# Side-chain replacements in a nanobody against UPF0346 protein SP_0947

The site on UPF0346 protein SP_0947 poses a mixed chemical problem. Two helical stretches and the loop between them place carboxylates, oily side chains and backbone polar groups close together. A binder has to cover the nonpolar surface while giving partners to the polar groups it shields from water.

Target sequence: MRKSFYTWLMTERNPKSNSPKAILADLAFEESAFPKHTDDFDEVSRFLEEHASFSFNLGDFDSIWQEYLEH

Starting nanobody: EVQLLESGGGLVQPGGSLRLSCAASGRALSSFSMGWFRQAPGKGREFVATITRLGSGTYYGDSVKGRFTISRDNSKNTAYLQMNSLRAEDTAVYYCAASDYFIPRSNPGKNYDYWGQGTQVTVSS

The predicted pose of the binder on its target:
Amino acid sequence: MRKSFYTWLMTERNPKSNSPKAILADLAFEESAFPKHTDDFDEVSRFLEEHASFSFNLGDFDSIWQEYLEH
Amino acid sequence: EVQLLESGGGLVQPGGSLRLSCAASGRALSSFSMGWFRQAPGKGREFVATITRLGSGTYYGDSVKGRFTISRDNSKNTAYLQMNSLRAEDTAVYYCAASDYFIPRSNPGKNYDYWGQGTQVTVSS
């Protein structure tokens, strides 16, 4: 069974990095409502669409998701 | 190259309806958040509506809430603005726009990267 996106993303946290992945990881860590138990692109994407208290590049998100799928 | 082309503008009486269309080319509409803006003569550009790329978030300017509905049809690579109960103050050039970003709820009129040429809507007796 594949790790959830959130679980994988938390292993990628890097407080010394300004990369889009590190930024997304920090935002997810701070957002208590972030879906923590899913591997579904649409579910995570819909969460971000509905809770967009922050602006994030769609292409960057898609690239991070591709990295998740290849890990 | 991303191009956006609006259509459906025209002259309509107060209380009437129009449906604007925004056809995208160059990239799939499913890769963008989409928005509508308007600019009346002598005024700045005003945010009208936005819809997220998956359609789960829609936001409206206060002046159009309850009267306008934004939608998208990815199979036709087109976004729409249904305008009902039109008023004279809705007279403006309407612009379709697209964003490479998730749209923040607190400021849904920011970060639009691509713009159409506009279509005129005139509400007059």

Residues are numbered sequentially along each chain, with no antibody numbering scheme. All structures here, and all calls on whether binding rises, falls or holds, come from computation rather than measurement.

At the start, the binder's CDR2 gathers around the target's Glu49 and reaches its Asp62, while CDR3 lies along the target's loop and against its Leu48, Leu58 and Phe61. Every replacement is in the binder, and each mutant is built on and compared with the working design, the best so far.

## Asp100Ser and Tyr101Ser

Introduce Asp100Ser and Tyr101Ser and what you get is a large decline in predicted binding. In CDR3, Ser100 keeps the main-chain hydrogen bond that Asp100 makes with the target's Leu58. Tyr101, however, rests against the target's Phe56 and Asn57, which Ser101 hardly reaches. CDR2 also loses packing against the target's Ser45 and Arg46. Removing the ring is a plausible cause, although the two replacements are not tested apart. The starting nanobody remains the working design.

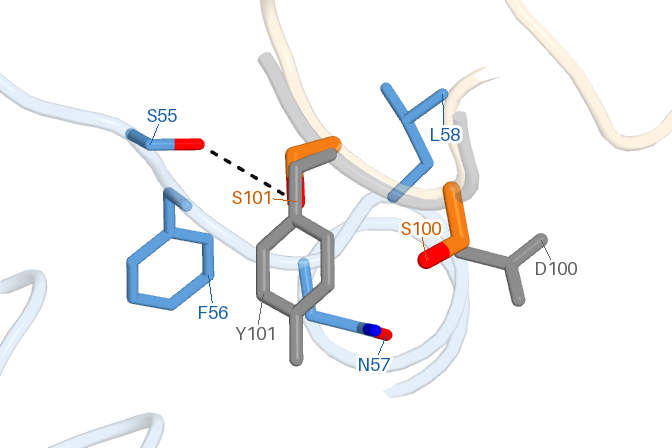
Asp100Ser and Tyr101Ser beside the target's Ser55, Phe56, Asn57 and Leu58, with old side chains gray, new ones orange and target residues blue. Each close-up shows one of several predicted models, with close polar atoms joined by dashes; only those that persist from model to model count as bonds in the text.

## Leu54Ile

What Leu54Ile does is reduce predicted binding. In CDR2, Leu54 lies against the target's helix at Ser45 and Glu49. Isoleucine keeps the packing and backbone hydrogen bond to Glu49 but loses Ser45. The binder's Ser56 and Pro104 also slip off the target's Glu50 and Ser55, respectively. Since the two side chains are isomers, shape is the likely issue: branching next to the backbone may fit this helix less well. Leucine stays.

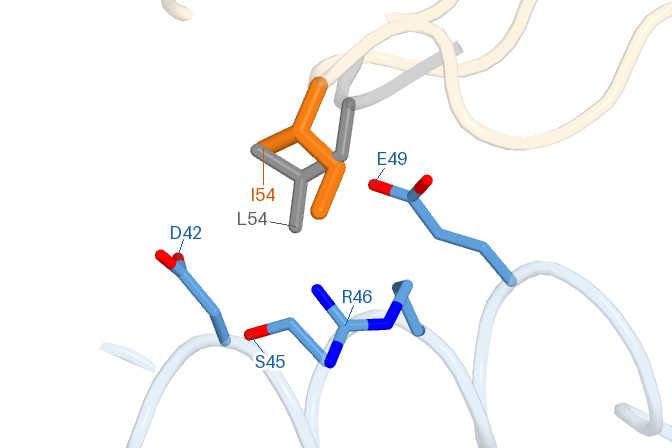
Leu54Ile with the target's Asp42, Ser45, Arg46 and Glu49.

## Thr52Pro, Arg53Ile and Pro104Leu

Flagging Thr52Pro, Arg53Ile and Pro104Leu: predicted to be far looser than the working design. Beforehand, Thr52 hydrogen-bonds to the target's Glu49, Arg53 pairs with its Asp62 and leans on its Leu58, and Pro104 covers its Phe54 and Ser55. The mutant cannot be placed reliably on the target, so its contacts are unknown. Taking away partners for two carboxylates could well be costly, but the blame cannot be divided. None is kept.

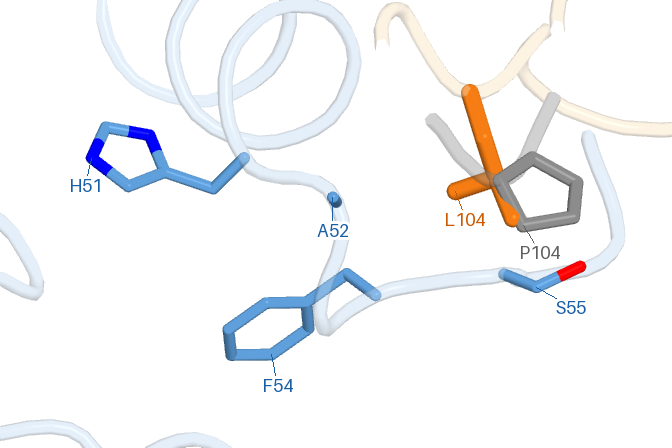
Pro104Leu with the target's His51, Ala52, Phe54 and Ser55.

## Asp100Glu, Tyr101Arg and Pro104Glu

Predicted affinity after Asp100Glu, Tyr101Arg and Pro104Glu stands below that of the working design. Glu100 preserves the main-chain bond to the target's Leu58. Arg101 gives up packing on the target's Phe56 and Asn57 for a hydrogen bond to its Ser55, and Glu104 touches Ser55 but leaves the target's Phe54. The set seems to trade away cover of an uncharged, partly aromatic loop for little return, and it is dropped.

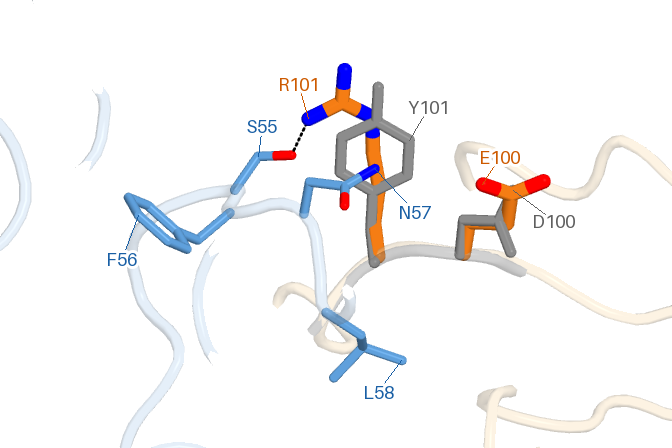
Tyr101Arg and Asp100Glu with the target's Ser55, Phe56, Asn57 and Leu58.

## Ser33Ala, Tyr59Arg and Tyr101His

With Ser33Ala, Tyr59Arg and Tyr101His in place, the binder is expected to bind much worse. Position 33 in CDR1 only grazes the target's Leu58 either way, and His101 still packs on its Phe56 and Asn57. In CDR2, Arg59 finds no lasting partner, whereas Tyr59 hydrogen-bonds to the backbone of the target's Glu49. The binder's Leu54 and Ser56 also lose the target's Ser45 and Glu50, respectively. A loosened CDR2 may contribute, though no single replacement is isolated. The working design is unchanged.

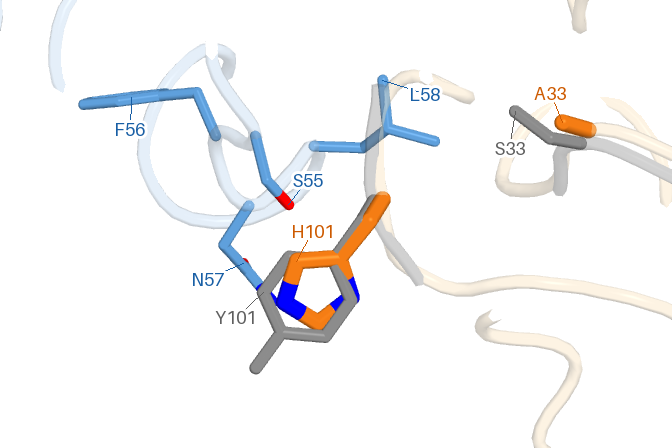
Tyr101His and Ser33Ala with the target's Ser55, Phe56, Asn57 and Leu58.

## Phe32Arg, Ser33Asp and Pro104Met

Introduce Phe32Arg, Ser33Asp and Pro104Met and the predicted result is a decline in binding. Position 32 stays marginal, and Met104 covers the target's Phe54 and Ser55 as proline does. Asp33, however, brings a negative charge near the target's Glu49, where repulsion is likely. The binder's Arg105 and Asn111 also lose their hydrogen bonds to the target's Ala52 and Ser55, respectively. Either effect could matter, and all three replacements are set aside.

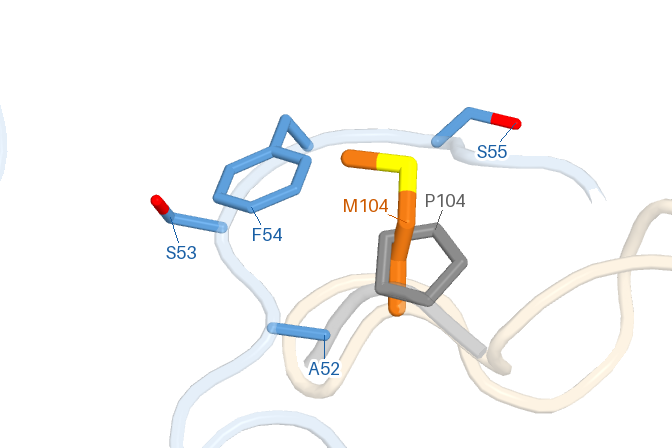
Pro104Met with the target's Ala52, Ser53, Phe54 and Ser55.

## Arg53Tyr and Ser99Met

What Arg53Tyr and Ser99Met do is sharply reduce predicted binding. No trustworthy bound arrangement emerges. Tyrosine cannot reproduce the salt bridge from Arg53 to the target's Asp62, and methionine adds bulk in CDR3 where Ser99 just brushes the target's Leu58. Both mutants so far that remove Arg53 lose a well-defined complex, which suggests that it matters, though each carries other changes. The pair is discarded.

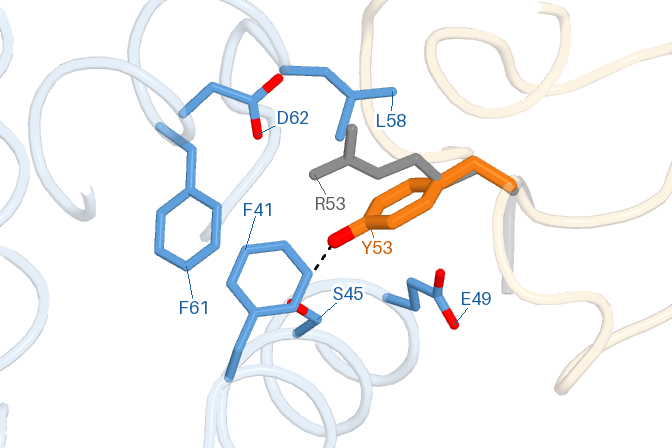
Arg53Tyr with the target's Phe41, Ser45, Glu49, Leu58, Phe61 and Asp62.

## Gly57Arg

Flagging Gly57Arg: predicted to be tighter than the working design. Gly57 in CDR2 makes only glancing contact with the target's Glu49. Arginine lies along the target's Glu50 and hydrogen-bonds to its backbone, and a long, positive hydrogen-bond donor plausibly suits this acidic helix end. Elsewhere, the backbone of the binder's Arg53 gains a bond to Glu49, and Tyr101 picks up contact with the target's Ser55 as Pro104 loses it. Arg57 joins the working design.

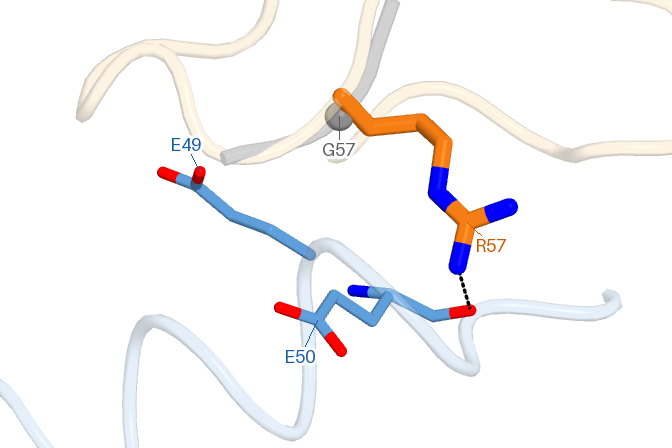
Gly57Arg with the target's Glu49 and Glu50.

## Tyr101Trp

Predicted affinity after Tyr101Trp stands about level with that of the working design. Both rings pack on the target's Ser55, Phe56 and Asn57. The larger indole is accommodated but reaches no new partner, which fits the lack of a clear change. Tyrosine stays in the working design.

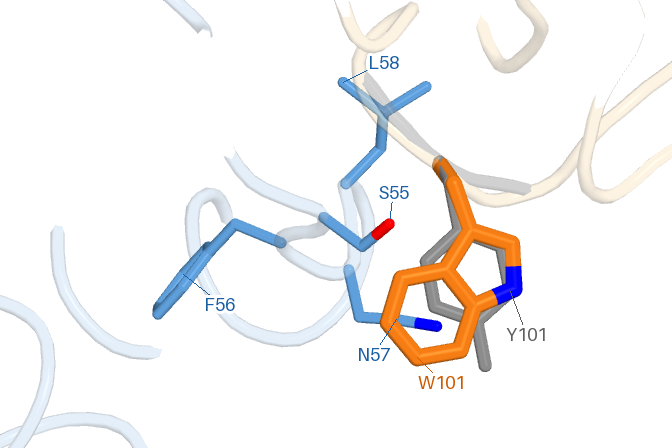
Tyr101Trp with the target's Ser55, Phe56, Asn57 and Leu58.

## Leu29Ile, Tyr101Trp and Pro104His

With Leu29Ile, Tyr101Trp and Pro104His in place, the binder is expected to bind better. Position 29 in CDR1 has no persistent target contact before or after, and Trp101 keeps the partners of tyrosine. His104 retains proline's contact with the target's Phe54 and adds packing on its Ser53, with a hydrogen bond to that residue's backbone. The binder's Leu54 also reaches the target's Asp42.

An imidazole can both pack and hydrogen-bond, which makes it a reasonable match for a loop. Tyr101Trp alone is neutral, so the gain presumably needs at least one of the other two replacements. All three are carried forward.

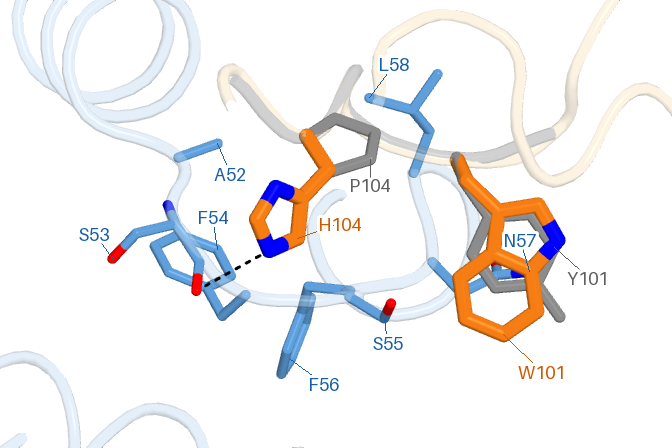
Tyr101Trp and Pro104His along the target's loop from Ala52 to Leu58.

## Arg57Gly, Trp101Tyr and His104Pro

Introduce Arg57Gly, Trp101Tyr and His104Pro and you get a drop in predicted binding. These reversions recreate the starting nanobody apart from Ile29. Gly57 abandons the target's Glu50, Tyr101 no longer covers its Ser55, and Pro104 keeps its Phe54 but loses its Ser53. Contacts shift elsewhere, including a regained bond from the binder's Tyr59 to the backbone of the target's Glu49, evidently without making up the difference. The result supports Arg57, Trp101 and His104 as a group, and they stay.

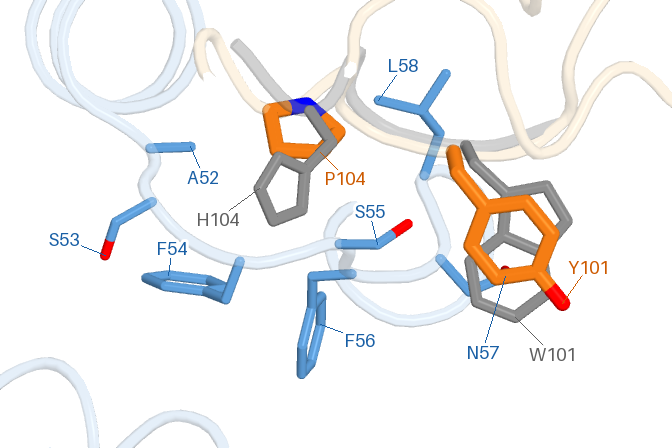
Trp101Tyr and His104Pro along the target's loop from Ala52 to Leu58.

## Leu54Met and Arg105Gln

What Leu54Met and Arg105Gln do is boost predicted binding. Met54 packs on the target's Asp42, Ser45, Arg46 and Glu49, just as leucine does by this stage, and keeps the backbone bond to Glu49. The binder's residues 54 and 56 both lose hydrogen bonds to Arg46. In CDR3, Gln105 gives up arginine's main-chain bond to the target's Ala52 and makes no stable contact.

The gains appear elsewhere. The binder's Arg57 forms a salt bridge with the target's Glu50, the backbone of Asp100 bonds to the target's Asn57, and His104 leaves the target's Ser53 and bonds to the backbone of its Leu48. Flexible, unbranched methionine or the removal of Arg105 may let the loops settle differently, but neither can be credited alone. Both enter the working design.

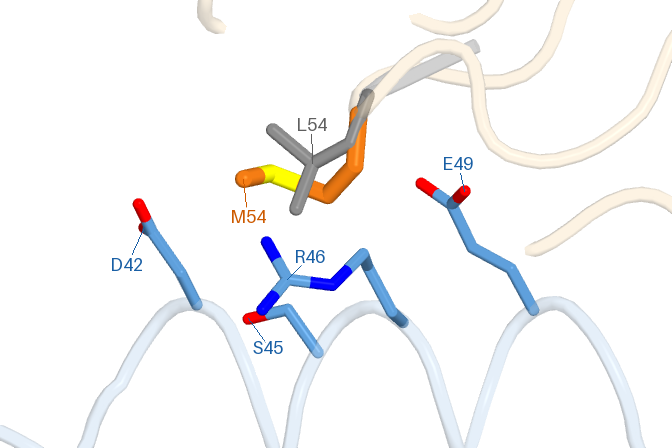
Leu54Met with the target's Asp42, Ser45, Arg46 and Glu49.

## Phe102Trp and His104Tyr

Flagging Phe102Trp and His104Tyr: computed to be far looser than the working design. In CDR3, Phe102 sits among the target's Leu48, Glu49, Phe56, Leu58 and Phe61, with a main-chain bond to Phe56, and tryptophan keeps all of these contacts. His104 bonds to the backbone of the target's Leu48 and His51 and packs on its Glu49, His51, Ala52 and Phe54. Tyr104 makes neither bond and touches only Phe54 and Ser55. The salt bridge from the binder's Arg57 also disappears.

Tyrosine may be too long for the histidine's niche, although crowding by Trp102 cannot be excluded. Neither is kept.

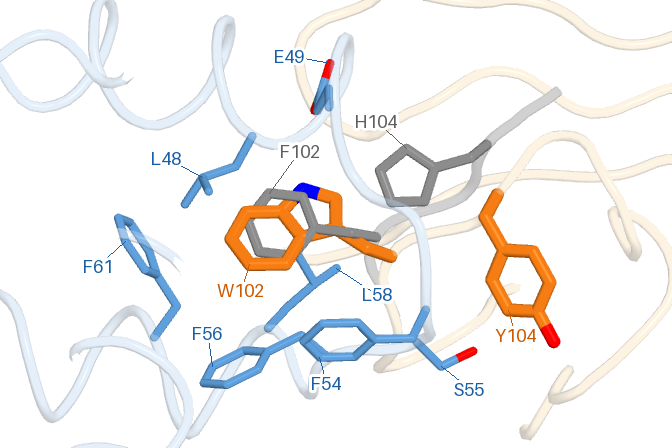
Phe102Trp and His104Tyr with the target's Leu48, Glu49, Phe54, Ser55, Phe56, Leu58 and Phe61.

## Trp101Tyr

Predicted affinity after Trp101Tyr stands below that of the working design. Either ring packs on the target's Phe56 and Asn57, and the binder's Ser56 even regains a hydrogen bond to the target's Arg46, so the contacts do not explain the loss. Because the two rings perform about equally in the earlier comparison, any advantage of tryptophan seems to depend on the rest of the binder. Trp101 stays.

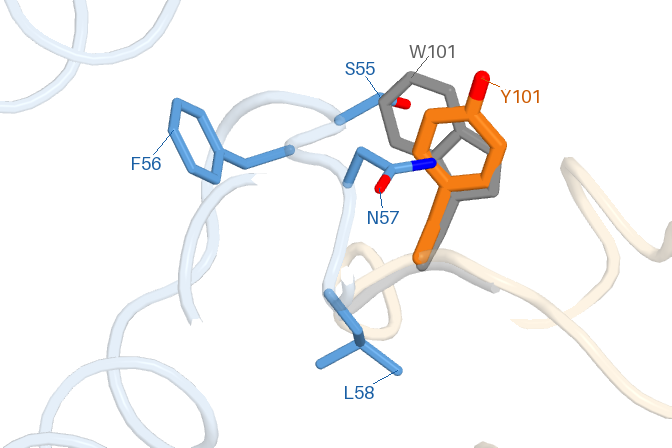
Trp101Tyr with the target's Ser55, Phe56, Asn57 and Leu58.

## Arg57Ile

With Arg57Ile in place, the binder is expected to bind worse. Isoleucine packs on the target's Glu49 and Glu50 but cannot replace the salt bridge to Glu50, and the binder's Ser56 loses its backbone bond to Glu49. Together with the earlier gain over glycine, this suggests that arginine's charged, hydrogen-bonding tip supplies something that bulk alone does not. Arg57 is retained.

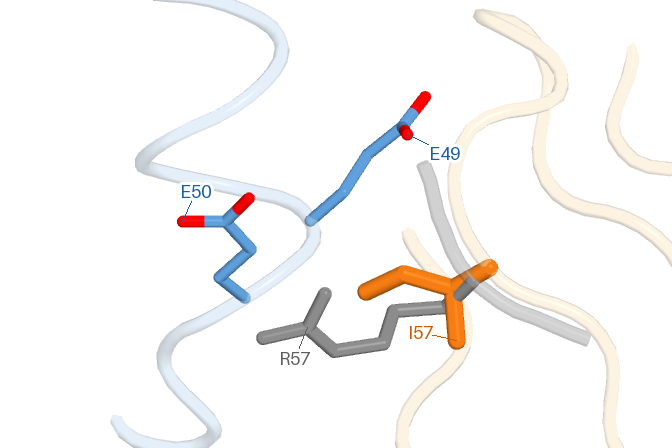
Arg57Ile with the target's Glu49 and Glu50.

## Ser56Leu, Arg57Ser and Ser99Val

Introduce Ser56Leu, Arg57Ser and Ser99Val and predicted binding falls steeply. In CDR2, Ser56 bonds to the target's Glu49 through both hydroxyl and backbone, and packs on its Arg46 and Glu50. Leu56 keeps only Arg46. Ser57 loses the Glu50 salt bridge, while position 99 remains peripheral. The binder's Arg53 and Met54 lose their backbone bonds to Glu49 as well, and Met54 leaves Arg46. The set appears to dismantle much of the network around that carboxylate, and it is not adopted.

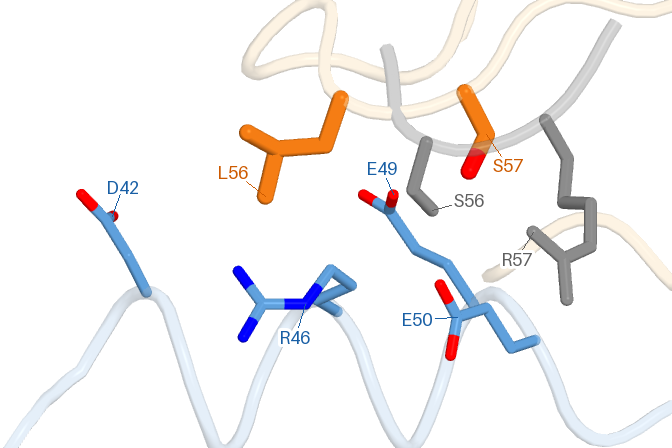
Ser56Leu and Arg57Ser with the target's Asp42, Arg46, Glu49 and Glu50.

## Arg53Lys

What Arg53Lys does is lower predicted binding. Lysine keeps the salt bridge to the target's Asp62, the packing on its Leu58 and the backbone bond to its Glu49, so no lost contact accounts for the result. Arginine's flat guanidinium may pair with the carboxylate more effectively than an amine does. Arg53 stays.

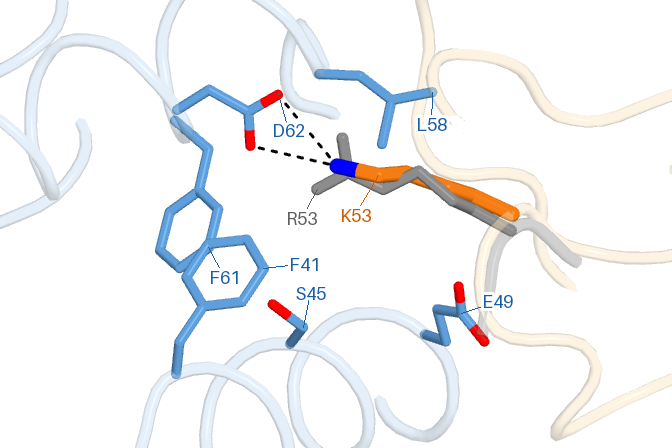
Arg53Lys with the target's Phe41, Ser45, Glu49, Leu58, Phe61 and Asp62.

## The final design

The best design overall carries Leu29Ile, Leu54Met, Gly57Arg, Tyr101Trp, Pro104His and Arg105Gln. It is predicted to bind far better than the starting nanobody, and its interface is modelled with confidence.

Final sequence: EVQLLESGGGLVQPGGSLRLSCAASGRAISSFSMGWFRQAPGKGREFVATITRMGSRTYYGDSVKGRFTISRDNSKNTAYLQMNSLRAEDTAVYYCAASDWFIHQSNPGKNYDYWGQGTQVTVSS

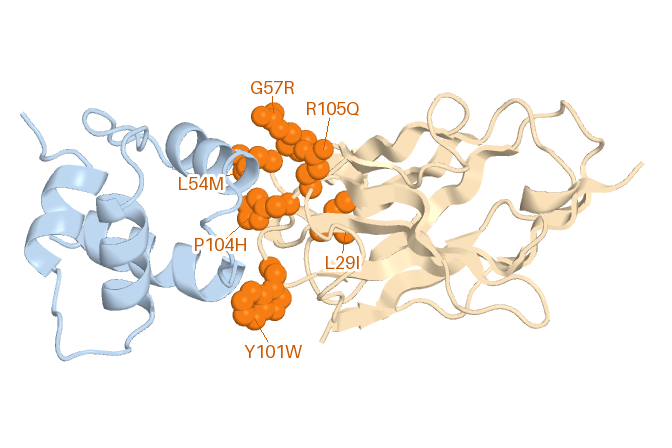
The whole final complex, with the target pale blue, the binder pale orange and the side chains that differ from the start as orange spheres.

## What this target wants from a binder

The predictions favor a CDR2 that surrounds the target's Glu49 with hydrogen bonds, from the small hydroxyl side chains of Thr52 and Ser56 and from the backbone at positions 53, 54 and 56. They favor an arginine on either side, at binder position 53 for the target's Asp62 and at 57 for its Glu50. At binder position 54, leucine or methionine lies well along the helix.

In CDR3, Phe102 occupies the target's nonpolar patch of Leu48, Phe56, Leu58 and Phe61, while the main chain at 100 and 102 bonds to the target's backbone. The predictions favor a large aromatic at 101, tryptophan in the final setting, and a compact, hydrogen-bonding histidine at 104, though the evidence for histidine comes from combined replacements.

Single replacements argue against isoleucine at binder positions 54 and 57 and lysine at 53. Combined ones suggest avoiding an acid near the target's Glu49, a bulky nonpolar residue at binder position 56, loss of the ring at 101, and larger rings at 102 and 104 together.